The target was the TNase-like domain of Staphylococcal nuclease domain-containing protein 1 from Schizosaccharomyces pombe.

Target sequence: RKLSVIIENVISGSRFRCFCPKENCYFMFACAGIRTPRTARNDQEKGEPFAEESLSLAKSLLQHDAQVEILSVDNNGCFLGDIYVNHDTNFALKLLSQGLAWCQGYASQSNVQYSQYHDTEAAAKEQKVGMWHD

Starting nanobody, numbered sequentially along the chain: EVQLVESGGGLVQPGGSLTLSCAASGFTFSRYIMAWYRQAPGKKRELVAYIMPRGSTGYMKSVKGRFTISRDNAKNSVYLQMNSLRAEDTAVYYCAAPIYRENADYWGQGTLVTVSS

In silico complex, binder last:
């Protein structure tokens, strides 16, 4: 079941603070099945390569409507699931296709959507886009 | 200071029903998403259902249609009505407020549900 949200803050390329108007509440949300490069946590730390590119793409969602499907919640209270923009665009697939994320965890073959994640990552690697340029 | 106290677990036969309750204190309950999780022996904890402040809900696939989550914001309580119970529903059930900064201590002791003949 999808929830309509507004992206209020972008924490990383794959983590957001969402506002749900219907429920008048905020929650933290992260894309399931992928990782994006880690941004610097303080002024003295370097982020991972392509962290700023992933963050920049995610920032294009700020103040825009999106839909989320919540699949689980981690131990820190962050919801994990899928986020869709423009009604049908899975944002995790967008990140993967541009070489700005990689598959992590149980993007298993038994889940059709996560099978697409692996295929999309493989195509990005073959085309040498984003972080795969070498 | 934050407390979540689960109750209502027990031994029940397949096809039976139980209602779990969770009493919350130490935070502004009516502003938080509440959830039930479960953990079967040897398995990782998994989300069962969630309920938002104004009543929107979500369920894991295997319990949809059999379980109903509800809340009473005036009583700072959340409930899980479990019907048509199956052996696979056997687990310790935990109540949680997923978006709270110090969440490790919010799992309480849980309440055991055993579905067995």
């Amino acid at each position: 079941r999808k929830l309509s949200v507004i992206i209020e803050n972008v924490i990383s390329g794959s983590r957001f603070r969402c506002f749900c108007p219907k429920e008048n509440c905020y929650f933290m949300f992260a894309c399931a099945g992928i990782r994006t490069p880690r941004t610097a946590r303080n002024d003295q730390e370097k982020g991972e390569p392509f962290a700023e590119e992933s963050l920049s793409l995610a920032k294009s969602l700020l103040q825009h409507d999106a839909q989320v499907e919540i699949l689980s919640v981690d131990n820190n209270g962050c919801f994990l699931g899928d986020i869709y923009v423009n009604h049908d665009t899975n944002f995790a697939l967008k990140l993967l296709s541009q070489g700005l994320a990689w598959c992590q965890g149980y993007a298993s073959q038994s889940n059709v959507q996560y099978s697409q994640y692996h295929d999309t990552e493989a195509a990005a690697k073959e085309q040498k886009v984003g972080m795969w340029h070498d | 200071e934050v407390q979540l106290v689960e109750s209502g677990g027990g031994l029940v036969q397949p096809g039976g029903s139980l209602t779990l309750s969770c009493a919350a204190s130490g935070f502004t309950f009516s502003r938080y998403i509440m959830a039930w999780y479960r953990q079967a022996p040897g398995k990782k904890r998994e989300l069962v259902a969630y309920i938002m402040p104004r009543g929107s809900t979500g369920y894991m696939k295997s319990v949809k249609g059999r379980f109903t989550i509800s809340r009473d914001n005036a009583k700072n309580s959340v409930y899980l009505q479990m019907n048509s119970l199956r052996a696979e529903d056997t687990a310790v059930y935990y109540c949680a407020a997923p978006i709270y900064r110090e969440n490790a201590d919010y799992w309480g002791q849980g309440t055991l549900v055993t579905v067995s003949s």

All structures here were predicted, and each effect on binding was estimated by scoring the modelled interface, with nothing measured.

The first variant, T28P+R54G in CDR1 and CDR2, was inferior by the score to the starting nanobody, which remained the parent sequence. Neither could be placed reliably on the target, so there were no contacts to explain the difference.

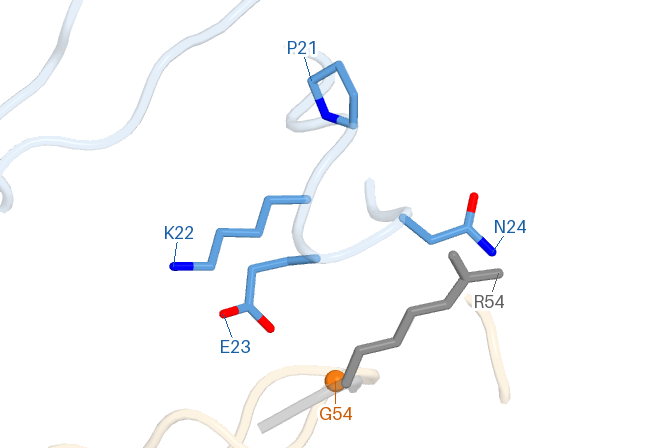
R54G is shown with target P21, K22, E23 and N24, with the old side chain gray, the new one orange and target residues blue. These views use one predicted model apiece and draw its polar contacts as dashes; the text goes by what most predictions agree on, which may be fewer bonds.

S56Y+E102D, in CDR2 and CDR3, was strongly favored by the calculation and became the parent sequence. The nanobody now took a defined pose, with Y56 lying against target L3 and E23 and hydrogen bonding to E23 through its backbone. D102 made no consistent contact. The aromatic ring plausibly supplied packing surface that serine lacked, although the two mutations were not separated.

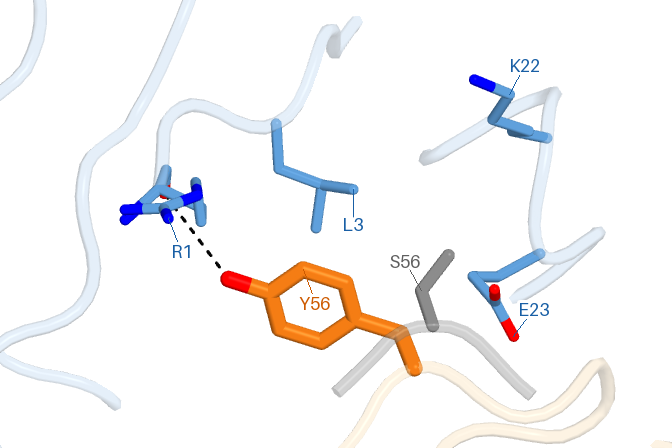
S56Y is shown with target R1, L3, K22 and E23.

R54N was predicted to impair binding severely. In the parent sequence, R54 rested against target E23 and formed a backbone hydrogen bond to it. With asparagine there, no reliable pose remained.

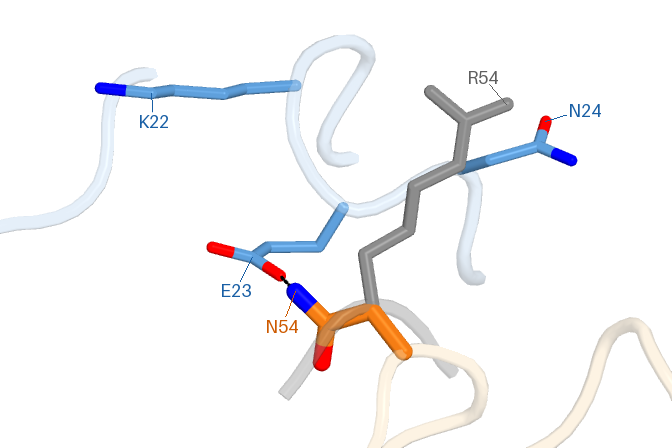
R54N is shown with target K22, E23 and N24.

R54E was predicted to be harmless, though it brought no gain and was not kept. Glutamate preserved both the packing and the backbone bond to target E23. Tolerance of a charge reversal suggested that arginine's positive charge mattered little, and it left the asparagine result unexplained.

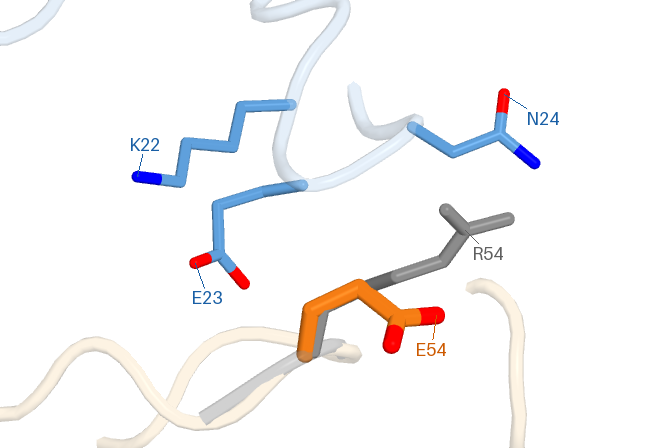
R54E appears beside target K22, E23 and N24.

R54G+D105L scored about level with the parent sequence, which stayed in place. Glycine kept the backbone bond to target E23 but lost the packing. In CDR3, where D105 had no stable contact, leucine reached target N75, N76 and G77, and binder A104 gained a main-chain hydrogen bond with N76. Losses may have offset these gains, since binder L47 left target V73 and binder M52 left target F79.

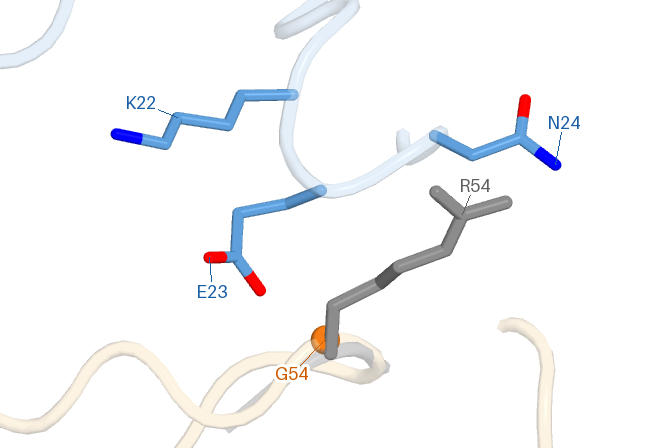
R54G is drawn with target K22, E23 and N24.

The calculation strongly disfavored M52R in CDR2. Methionine had nestled among target L3, E23, C25, F27 and F79, whereas the arginine variant had no dependable pose. That patch is largely hydrophobic, so the likely problem was burying a charged group that prefers water.

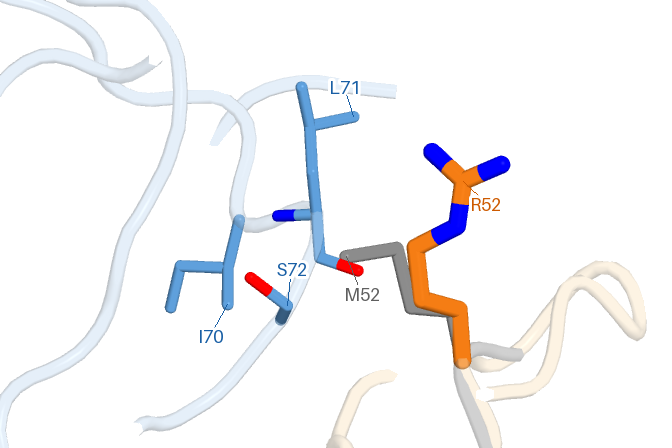
M52R is shown with target I70, L71 and S72, with the old binder overlaid on the new pose.

R31H+Y56H was predicted to be neutral and was not carried forward. CDR1 position 31 only grazed target C25 with either side chain. H56 reproduced tyrosine's packing on target L3 and E23 and its backbone bond, suggesting that another flat ring could serve. Elsewhere, binder K61 and N103 gained contacts with target Q109 and N76, respectively, while binder I33 lost target F27.

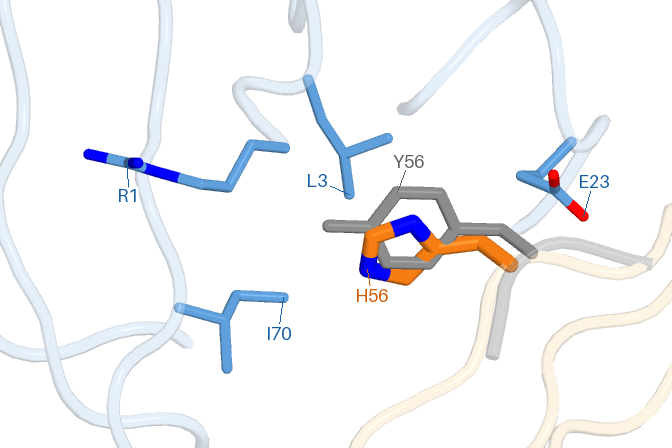
Y56H is shown with target R1, L3, E23 and I70.

I33N+R54G was predicted to be very harmful. I33 in CDR1 had packed against target C25, F27 and F79, and the variant could no longer be positioned with confidence. Because G54 had been tolerated alongside D105L, a polar asparagine facing this greasy patch was the likelier cause, but I33N was never tried alone.

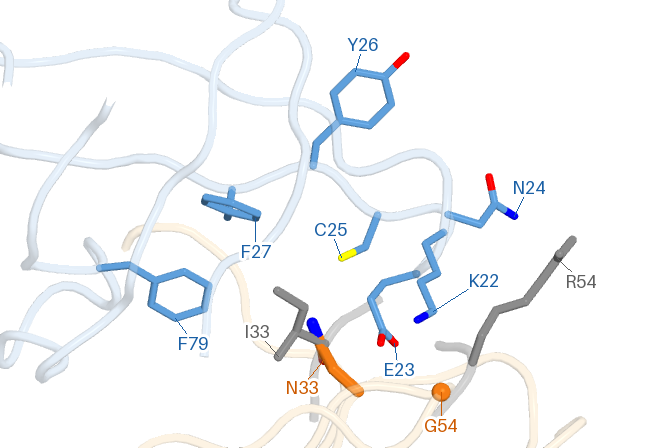
I33N and R54G are shown with target K22, E23, N24, C25, Y26, F27 and F79.

Y50I+Y56N, both in CDR2, was inferior by the score. I50 still touched target F79, and N56 kept tyrosine's contacts while adding a hydrogen bond to target E23. The pose shifted, however. Binder L47, Y59 and K61 picked up contacts, but I33 came away from target F27 and F79, a loss of hydrophobic packing that may have outweighed the additions.

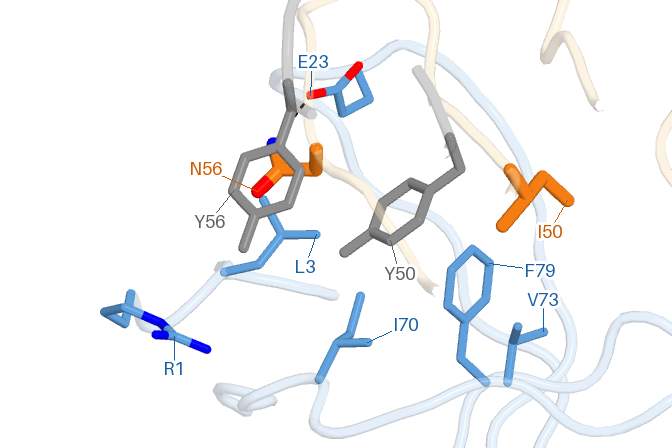
Y50I and Y56N are drawn with target R1, L3, E23, I70, V73 and F79.

R101E+D105L in CDR3 was predicted to improve binding greatly and joined S56Y+E102D in the parent sequence. Position 101 had no lasting contact before or after. Unlike aspartate, L105 packed against target V73 and N75 and formed a main-chain hydrogen bond with N75. Binder P98 gained target F79 as Y50 and M52 lost it, and M52 and Y56 reached target C20 and R1, respectively. Leucine may have helped seat CDR3 against the target loop, but D105L had given no net gain with R54G, so the credit belonged to the pair.

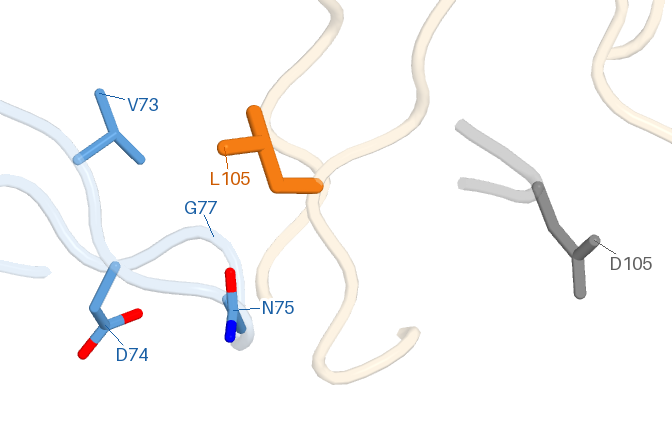
D105L is shown with target V73, D74, N75 and G77, with the old binder overlaid on the new pose.

Y56S+P98A was disfavored by the calculation. Serine hydrogen bonded to target E23 but gave up tyrosine's packing on target R1 and L3 and its bond to the K2 backbone. In CDR3, proline had covered target V73, G77 and F79, whereas alanine only brushed G77. Both side chains became smaller, and either loss of surface could have been responsible.

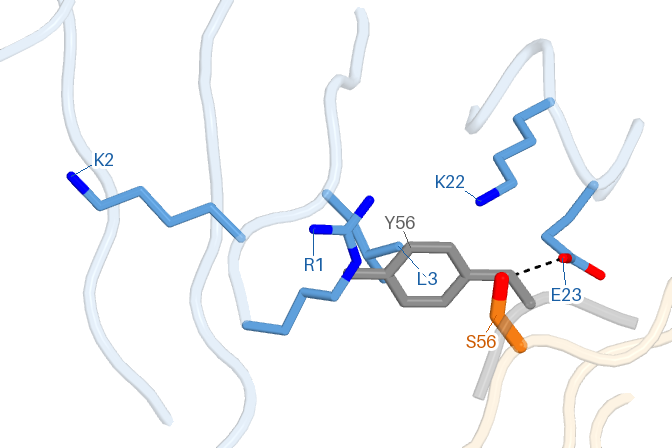
Y56S is shown with target R1, K2, L3, K22 and E23.

Y100F+N103G in CDR3 left the score essentially unchanged and was not adopted. Lacking the hydroxyl, F100 lost the hydrogen bond to target R17, but it stayed against F27 and M28 and added Y26. N103 had leaned on target N76, while glycine only skimmed N75 and N76. Neither the hydroxyl nor the asparagine side chain appeared essential.

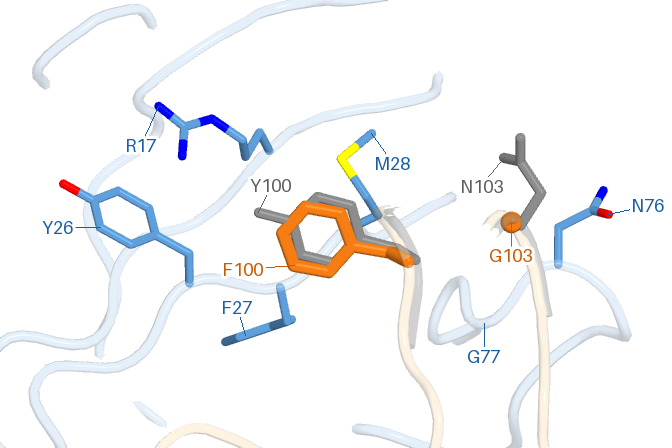
Y100F and N103G appear with target R17, Y26, F27, M28, N76 and G77.

R54G+Y56S was predicted to impair binding. Both positions kept their backbone bonds to target E23, and serine added another hydrogen bond to it, but their packing on target R1, L3 and E23 disappeared. Binder M52 also lost target F27, and binder K64 approached the similarly charged target R1. Once again, an extra polar bond did not seem to replace lost packing.

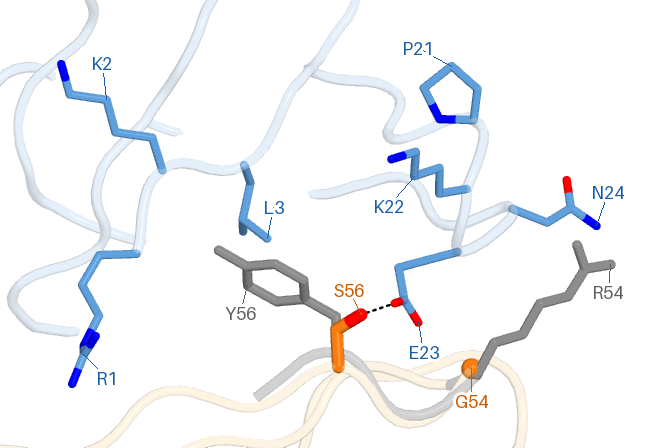
R54G and Y56S are shown with target R1, K2, L3, P21, K22, E23 and N24.

P53Y+P98Y was far inferior by the score. In CDR2, position 53 exchanged target C25 for N24, and neighboring M52 lost target C20 and C25. Y98 touched the same target residues as proline had: V73, G77 and F79. Replacing two compact, rigid prolines with bulky rings may have disturbed how the loops sat, though their separate effects were unknown.

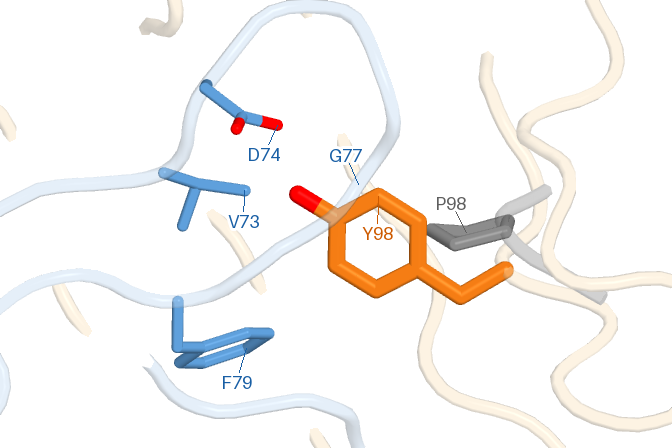
P98Y is shown with target V73, D74, G77 and F79, with the old binder overlaid on the new pose.

P98V was predicted to be helpful and was kept. Valine touched only target G77, giving up V73 and F79, which gained contacts from binder L47 and Y50, respectively. Binder framework residue Y37 moved its hydrogen bond from the backbone of target V73 to that of D74, while binder M52 lost target C20 and binder Y100 lost target F27. Valine's own contacts did not explain the gain, but it may have let the surrounding residues settle better.

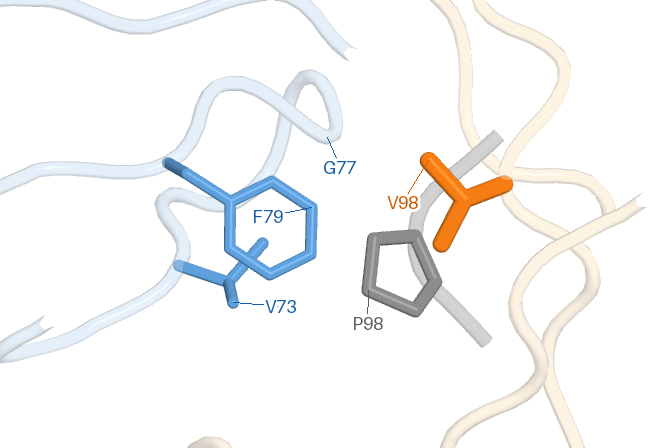
P98V is shown with target V73, G77 and F79.

The best design overall carried S56Y+P98V+R101E+E102D+D105L. It was far superior to the start by the score and had a confidently predicted interface.

Final sequence: EVQLVESGGGLVQPGGSLTLSCAASGFTFSRYIMAWYRQAPGKKRELVAYIMPRGYTGYMKSVKGRFTISRDNAKNSVYLQMNSLRAEDTAVYYCAAVIYEDNALYWGQGTLVTVSS

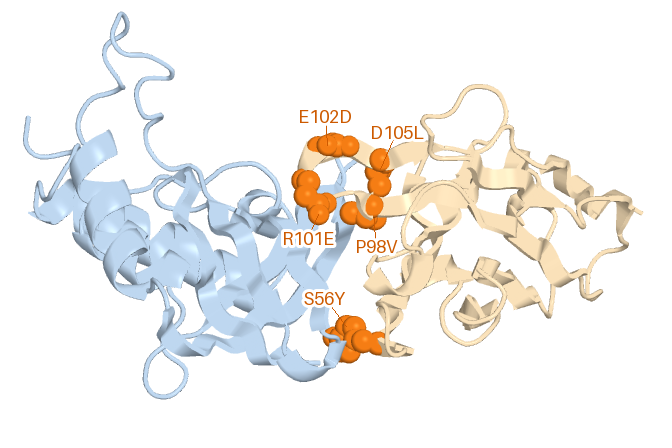
The final complex is shown with the target pale blue, the binder pale orange and side chains that differ from the start as orange spheres.

The predictions favored a binder that covered the target's hydrophobic patch around C25, F27 and F79 with nonpolar side chains at 33 and 52. Binder Y50 and P53 flanked these, with framework L47 on target V73. A ring at binder position 56, tyrosine or apparently histidine, suited target L3 and E23, while the backbone of binder residues 54 to 56 hydrogen bonded to E23. Position 54 accepted either charge.

In CDR3, the calculation preferred valine at 98 and accepted either tyrosine or phenylalanine at 100. It also favored leucine at 105, introduced together with E101, which ended up against target N75 to G77 beside a main-chain bond from binder A104 to target N76.

The clearest mutations to avoid were M52R and R54N, each strongly disfavored alone. Paired mutations argued less directly against a polar residue at 33, serine or asparagine at 56, and tyrosines at 53 and 98 together. Variants that gained a hydrogen bond to target E23 at position 56 while losing hydrophobic packing were repeatedly predicted to bind less well.